Minibinder design against a CBS domain-containing protein

The starting design is a helical minibinder of 77 residues that lays its third helix across a CBS domain-containing protein from the Terrabacteria group. All structures and binding effects here are model predictions, and experiments might show something different.

Target sequence: MKIREIMTTELVTVPSSATVMEAARLMRDADIGDVLIQDADQLTGILTDRDIAVRAVAEGLDCASTRVGDIMTRDLFTGMPDWDVDNASDLMAEEQIRRLPIVENGQLVGIISLGDLAVDAEPVEEGVACDALGEISKPAMPRIGAVRR

Starting design: SLEAIEAVVEEGRELIDQPEEFHEEEAEQLDAILEALEEGEITSPRAQSLYNQAKGLKFYVELRIRRAAARRARRRQ

Co-folded model of the target and the binder:
């Protein structure tokens, strides 16, 4: 089975100039723990709900004026649509990656998550990112993907 | 140059579907690309994207090498 067969192709991205609040709202509305950043049609980074809590809220930053580019992770893993799903799942587990952006011919074409691979059902009722506007909930996930590096 | 690095990433992408030819030489080549990108300044969206693609490909290559070695070890048991 190839990644292209199970990847999500409706992507939620923002430019690095978007605010942290906008990113948090996208996470809430799409029920995802991260958003991808694209600049000049290139995938340039990722920002997670944990990043918002640790890099913005804990630092007292104003999420309405702080830009995602100021706190995003630029050094991330990307996969390709022709990768085997089992290999991709193992790589994600080894590198503690919860979401893997998929790039083809230099273009972002999809994303996969551990949920798409049916890895587990973590408690998500009180995710951290859903309270980025001042309500910090308890940690909902045992590990955070690319951002822990 | 970014064009040369992009060509190597695309070449590596085309080779991942060739299981018998997927070997340690490709992993070494990807390591060299990553080192060159790190020594250069990653200042553009294109350079950042190429770095991340090369890194992803390198780790995937290394995983496949390890899985092939594990399969060979199981055959001896």
């Amino acid at each position: 089975m190839k990644i292209r067969e199970i990847m999500t192709t409706e992507l939620v991205t923002v430019p690095s100039s978007a605010t942290v609040m906008e990113a948090a709202r996208l996470m809430r509305d799409a029920d995802i723990g991260d958003v991808l950043i694209q600049d000049a049609d290139q995938l340039t980074g990722i920002l997670t709900d944990r990043d918002i809590a640790v890099r913005a809220v804990a630092e007292g930053l104003d999420c309405a004026s702080t830009r995602v580019g100021d706190i995003m992770t630029r050094d991330l893993f990307t996969g390709m649509p022709d990768w085997d799903v089992d290999n991709a799942s193992d790589l994600m587990a080894e590198e503690q990656i919860r979401r893997l952006p998929i790039v083809e011919n230099g273009q972002l074409v999809g994303i996969i998550s551990l949920g798409d691979l049916a890895v587990d059902a973590e408690p998500v009722e009180e995710g951290v990112a859903c309270d980025a506007l001042g309500e910090i909930s308890k940690p909902a996930m045992p590990r955070i993907g690319a951002v822990r590096r | 140059s970014l064009e040369a690095i992009e060509a190597v990433v695309e070449e590596g992408r085309e080779l991942i579907d060739q299981p018998e030819e997927f070997h340690e030489e490709e992993a070494e080549q990807l390591d060299a690309i990553l080192e060159a990108l790190e020594e250069g300044e990653i200042t553009s969206p294109r350079a950042q994207s190429l770095y991340n693609q090369a890194k992803g490909l390198k780790f995937y290559v290394e995983l496949r090498i390890r899985r092939a070695a594990a399969r060979r070890a199981r055959r001896r048991q």

Near the start of helix 3, binder P45, Q48 and S49 sit against a target patch formed by D39, A40, Q42, T44 and R74. Binder N52 hydrogen bonds to the target backbone at R74 and L76, binder Q53 touches target V103, and binder K55 forms a salt bridge with target D75. Further along, binder F59, Y60 and L63 cover a partly hydrophobic surface that includes target F77, W83, N87 and L91. Binder R66 and R67 then pair with target E94 and D90, respectively. Binder L57 and, from helix 1, R13 rest on target M80.

Each step edits the binder and is compared with the incumbent, the best design up to that point.

Step 1. R46E, K55M, Y60L and R66W together make predicted binding much weaker, and the starting design stays. The variant has no reliable pose, so only the old contacts can be read. Binder K55 and R66 form salt bridges with target D75 and E94, which methionine and tryptophan cannot do. Binder Y60 lies on target W83 and N87, while R46 only grazes target Q42. Removing positive charge opposite an acidic surface is a plausible cause, but no edit is isolated.

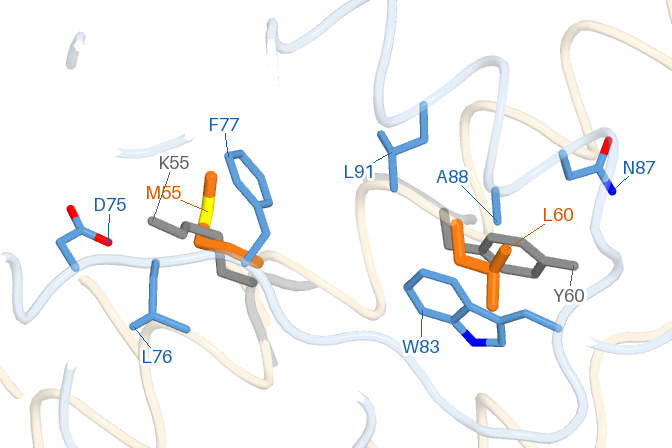
Y60L and K55M, with the variant laid onto the earlier pose near target D75, F77, W83 and N87; old side chains are gray, new ones orange and target residues blue. These views use one predicted model apiece and draw its polar contacts as dashes; the text follows the consensus of the predictions, so the two can differ.

Step 2. With L63I, predicted binding is stronger, and the variant becomes the incumbent. Isoleucine keeps leucine's contacts with N87, D90 and L91 on the target helix and also reaches E94. Elsewhere, binder R46, L57 and R67 gain packing on target Q42, W83 and D86, respectively, while binder R13 leaves target M80. The two side chains are the same size, so the gain probably comes from shape, with isoleucine's earlier branch fitting this helix better.

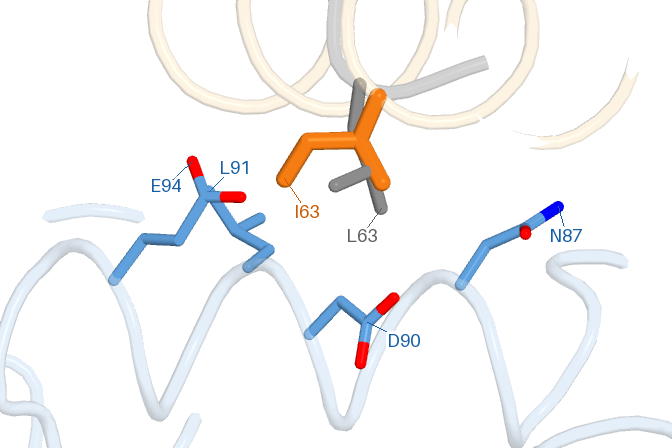
L63I beside target N87, D90, L91 and E94.

Step 3. Y60M weakens predicted binding and is not kept. Methionine still lies on target W83 and N87, but it cannot replace the tyrosine's hydrogen bond to the backbone of target D84. Contact with target E94 also passes from binder I63 to F59. Hydrophobic packing alone appears insufficient here, where tyrosine supplies both a flat ring and a hydroxyl.

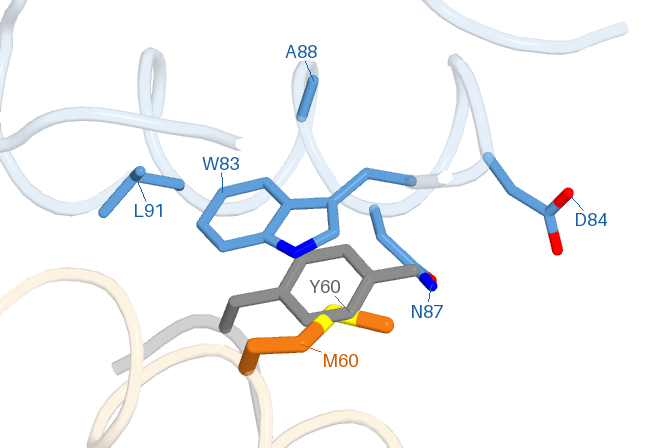
Y60M with target W83, D84, N87 and L91.

Step 4. Predicted binding is weaker with Q48R, so the incumbent stands. Arginine does what glutamine did, packing on target T44 and R74 and hydrogen bonding to the R74 backbone. Binder R13 gains contact with target M80 and a salt bridge to target D82, while binder L57 loses target W83. These changes do not clearly explain the drop.

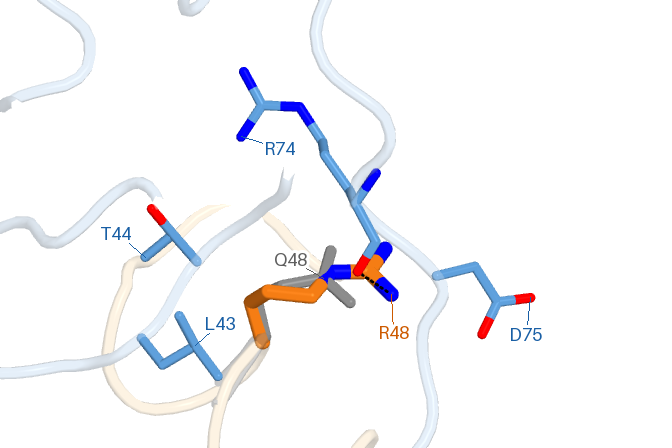
Q48R near target T44, R74 and D75.

Step 5. I63M gives weaker predicted binding, and isoleucine stays. Methionine touches target N87, D90 and L91 but not E94, much as leucine did. The packing that binder R46, L57 and R67 gained in step 2 disappears, although binder R13 and I16 pick up target M80 and W83. A compact, beta-branched side chain seems to seat helix 3 better than a long, flexible one.

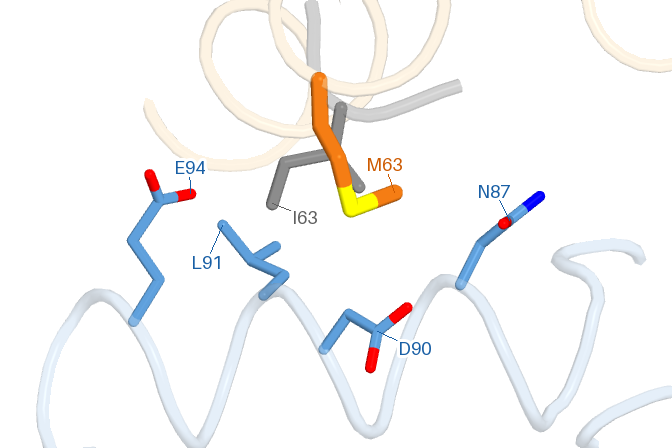
I63M against target N87, D90, L91 and E94.

Step 6. Combining Q48Y, Y51H, Q53L and Y60H leaves predicted binding much weaker, and none is kept. No pose can be trusted for this variant. In the incumbent, binder Q48 and Y60 hydrogen bond to the target backbone at R74 and D84, binder Q53 rests on target V103, and binder Y51 brushes target D75. Histidine is shorter than tyrosine and may not reach D84, but any of the edits could contribute.

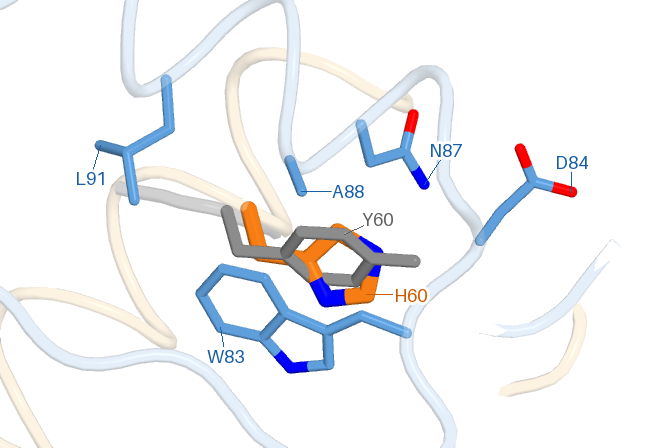
Y60H with target W83, D84, N87 and L91.

Step 7. Predicted binding is much weaker for D17T, R46Y, K55W and R67Q, and the set is discarded. The model cannot place this binder with confidence. The edits remove the charges that pair binder K55 with target D75 and binder R67 with target D90. They also alter binder R46, which packs on target Q42, and binder D17, at the fringe near target N105. As in step 1, lost salt bridges are a reasonable but unproven explanation.

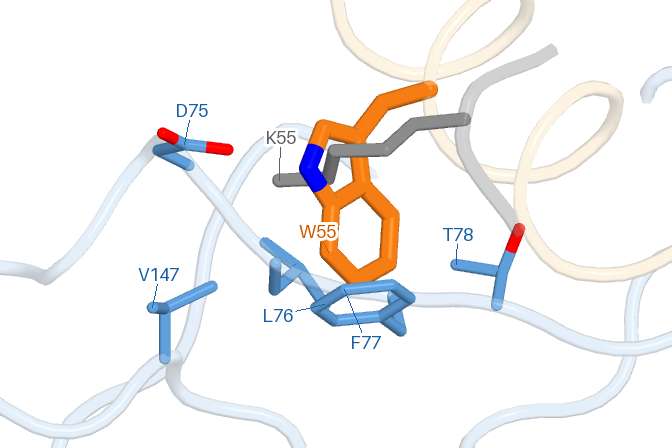
K55W, with the variant laid onto the earlier pose near target D75, L76, F77 and T78.

Step 8. N52H, K55R, I63Y and R67H yield much weaker predicted binding, leaving the incumbent unchanged. Again there is no dependable pose. Histidine may be too bulky to copy the hydrogen bonds from binder N52 to the target backbone, and tyrosine may crowd the space that binder I63 fills against target L91. Arginine preserves the charge facing target D75, whereas the mostly neutral histidine is a poor partner for target D90. Their separate effects are unknown.

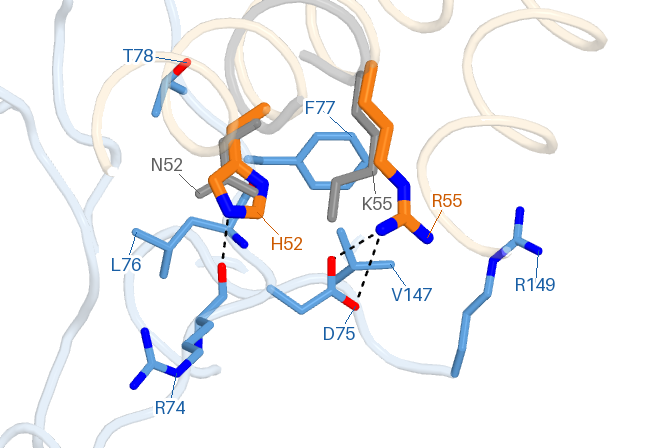
N52H and K55R near target R74, D75, L76 and F77.

Step 9. R67K makes predicted binding weaker and is not adopted. Lysine retains the hydrogen bond to target N87 and the salt bridge to target D90, but lacks arginine's packing on target D86 and D90. Binder R46 and L57 also lose contacts, while binder R13 and I16 gain some. In this background, arginine's broad, flat tip may add useful surface beyond its charge.

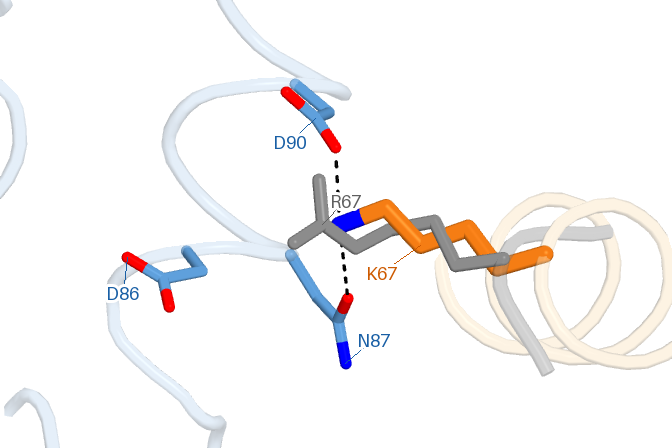
R67K facing target D86, N87 and D90.

Step 10. After S49R, predicted binding is much weaker, so serine remains. Arginine still packs on and hydrogen bonds to target Q42, but the pose shifts, and binder P45 comes away from target D39, Q42 and T44. The likely reason is size: the helix runs close to the target here, and a long side chain seems to lever its end off the surface.

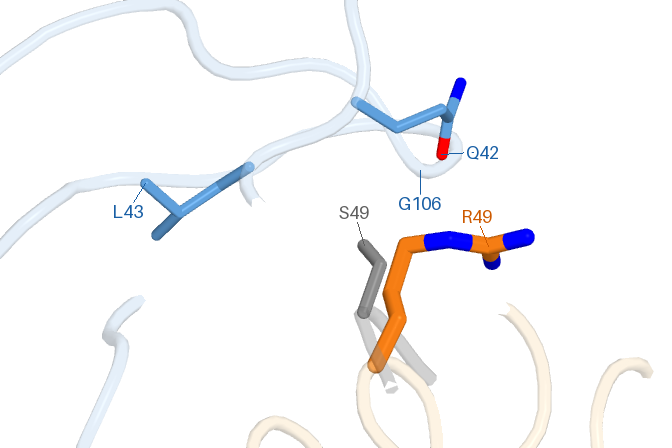
S49R beside target Q42, L43 and G106.

Step 11. The set R46K, Y51L, G56S and Y60W produces much weaker predicted binding and is dropped. Its pose is too uncertain to interpret. In the incumbent, binder R46 and Y51 lie by target Q42 and D75, binder G56 lightly touches target F77, T78, W83 and L91, and binder Y60 bonds to the target D84 backbone. Serine and tryptophan both add bulk near target W83, so crowding is possible, though neither is tested alone.

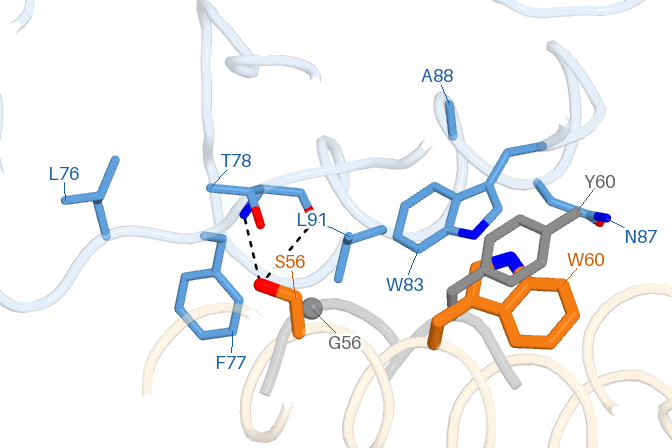
Y60W and G56S among target F77, T78, W83, N87 and L91.

Step 12. R13Q strengthens predicted binding, and the edit is carried forward with L63I. This helix 1 position only skims target N105 and G106, both before and after. Glutamine is shorter and uncharged, but the contacts offer no explanation for the gain.

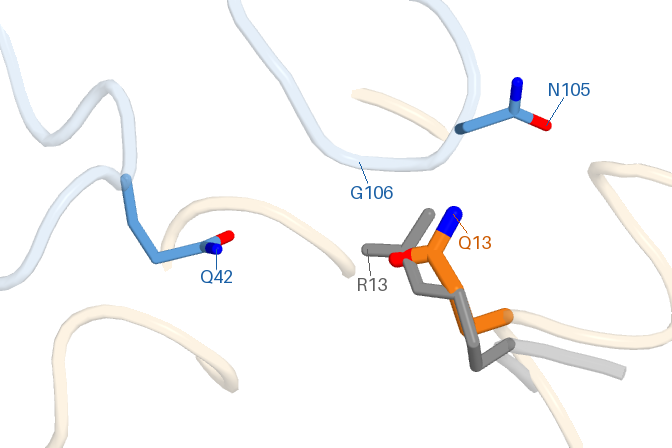
R13Q near target Q42, N105 and G106.

Step 13. Predicted binding weakens with I16T, and the incumbent holds. Binder I16, on helix 1, packs on target M80, whereas threonine touches target W83 instead. Binder R46, R64 and R67 lose packing on target Q42, N87 and D90, respectively. The smaller, more polar side chain may support this hydrophobic edge of the interface less well.

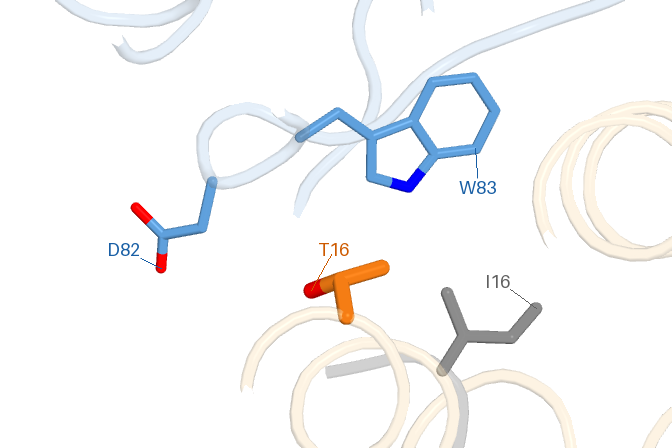
I16T near target D82 and W83, with the old binder laid onto the new pose.

Step 14. F59H leaves predicted binding about the same, so the incumbent is retained. Phenylalanine packs on target F77, L91 and E95. Histidine gives up F77, keeps the others, and adds packing on target E94 and hydrogen bonds to both glutamates. Small gains and losses appear elsewhere. The position borders hydrophobic and acidic surfaces, and the new polar contacts seem roughly to offset the lost aromatic one.

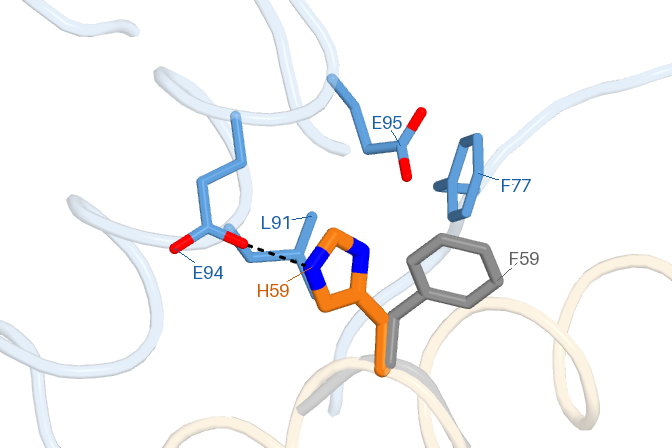
F59H among target F77, L91, E94 and E95.

Step 15. E26S, Q48R, F59H and R67K together make predicted binding stronger, and all four enter the incumbent. Binder position 26, on helix 2, has no lasting target contact as either residue. Binder R48 keeps its hold on target T44 and R74, binder H59 hydrogen bonds to target E94 and E95, and binder K67 keeps its polar links to target N87 and D90. On helix 1, binder E10 gains target N105, and binder Q13 gains target M80 and D82, while binder I16, R46 and L57 lose some packing.

Individually, Q48R and R67K weakened predicted binding, both before R13Q was present, and F59H was neutral. E26S has no separate test. The gain therefore belongs to the combination in this background.

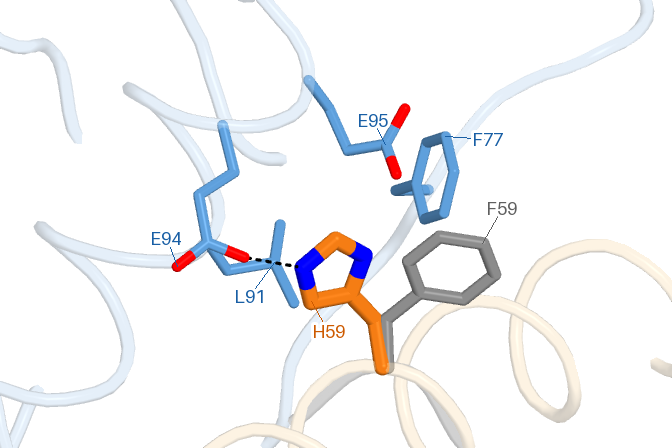
F59H, one of this step's edits, with target F77, L91, E94 and E95.

Step 16. With E25I, predicted binding is weaker, and glutamate stays. Neither residue makes steady contact with the target from this helix 2 position. Binder I63 gains target E94, but binder E10, Q13 and I16 lose target N105, D82 and W83, respectively. The effect is presumably indirect, perhaps through the way the binder's helices sit together.

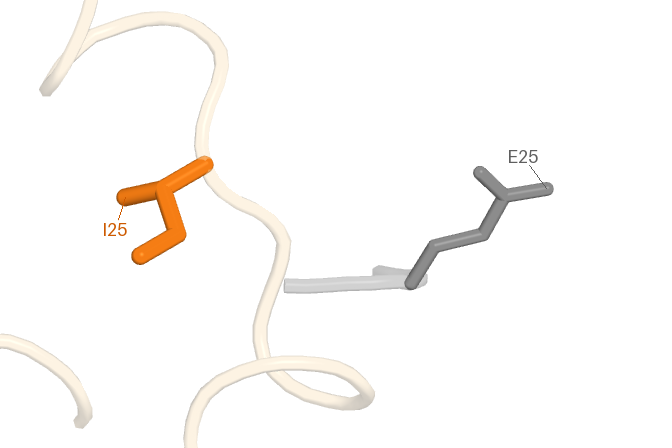
E25I, with the old binder laid onto the new pose and no target residue close enough to draw.

Step 17. Q53N results in weaker predicted binding and is set aside. Asparagine keeps the contact with target V103 and adds hydrogen bonds to target T78, including its backbone. Binder I16, R46 and S49 also gain contacts, but binder E10 and Q13 lose target N105, M80 and D82. The added bonds may not repay that loss or asparagine's lower preference for a helix.

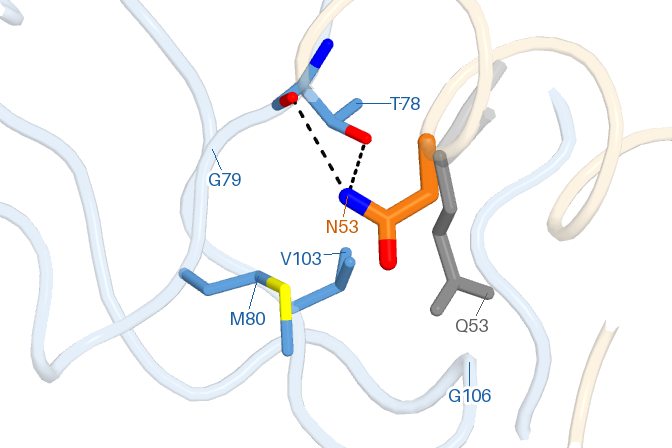
Q53N near target T78, M80, V103 and G106.

Step 18. Predicted binding is essentially unchanged by Q29D, and the incumbent stays. This helix 2 position has no consistent target contact before or after. Binder E10 and Q13 lose their packing, while binder I16 and H23 meet target M80 and binder R46 meets target Q42. Since the same losses accompany a neutral result here, they are unlikely to explain steps 16 and 17 by themselves.

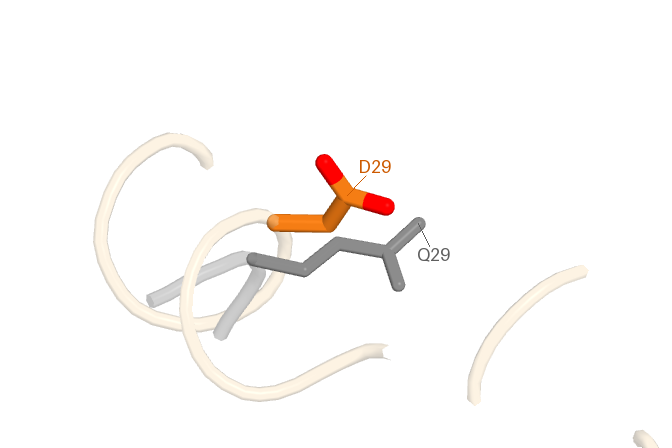
Q29D, with no target residue close enough to draw.

The best design overall comes from step 15 and carries R13Q, E26S, Q48R, F59H, L63I and R67K. Its predicted binding is much stronger than the starting design's, and its interface is modelled with confidence.

Final design: SLEAIEAVVEEGQELIDQPEEFHEESAEQLDAILEALEEGEITSPRARSLYNQAKGLKHYVEIRIRKAAARRARRRQ

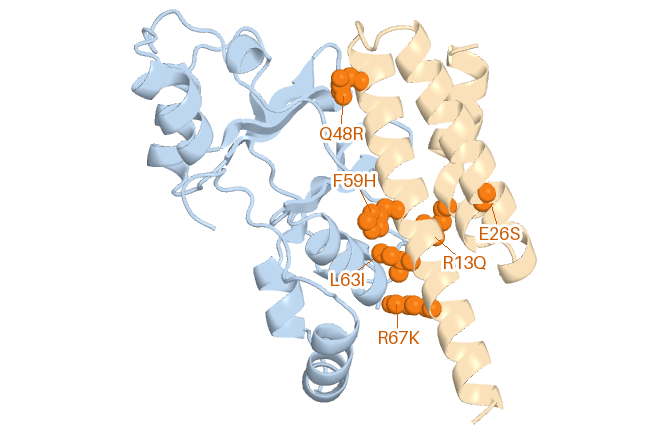
The final complex, with the target pale blue, the binder pale orange and the side chains that differ from the start as orange spheres.

The predictions favor an interface carried by helix 3. At one end, binder P45 and a small residue at 49 sit close to target Q42, with N52 bonding to the target backbone and glutamine preferred to asparagine at 53. In the middle, they favor tyrosine at binder position 60, to cover target W83 and reach the D84 backbone, and isoleucine at 63 against target L91. Binder position 59 accepts phenylalanine or histidine. Every incumbent keeps positive charges at binder positions 55, 66 and 67, opposite target D75, E94 and D90. On helix 1, Q13 and a hydrophobic I16 are preferred.

The predictions argue against bulk at binder position 49, methionine at 60 or 63, threonine at 16 and isoleucine at 25. Removing the salt bridges looks risky, although that evidence comes only from combined edits. Arginine at 48 and lysine at 67 are favored only as part of the final combination.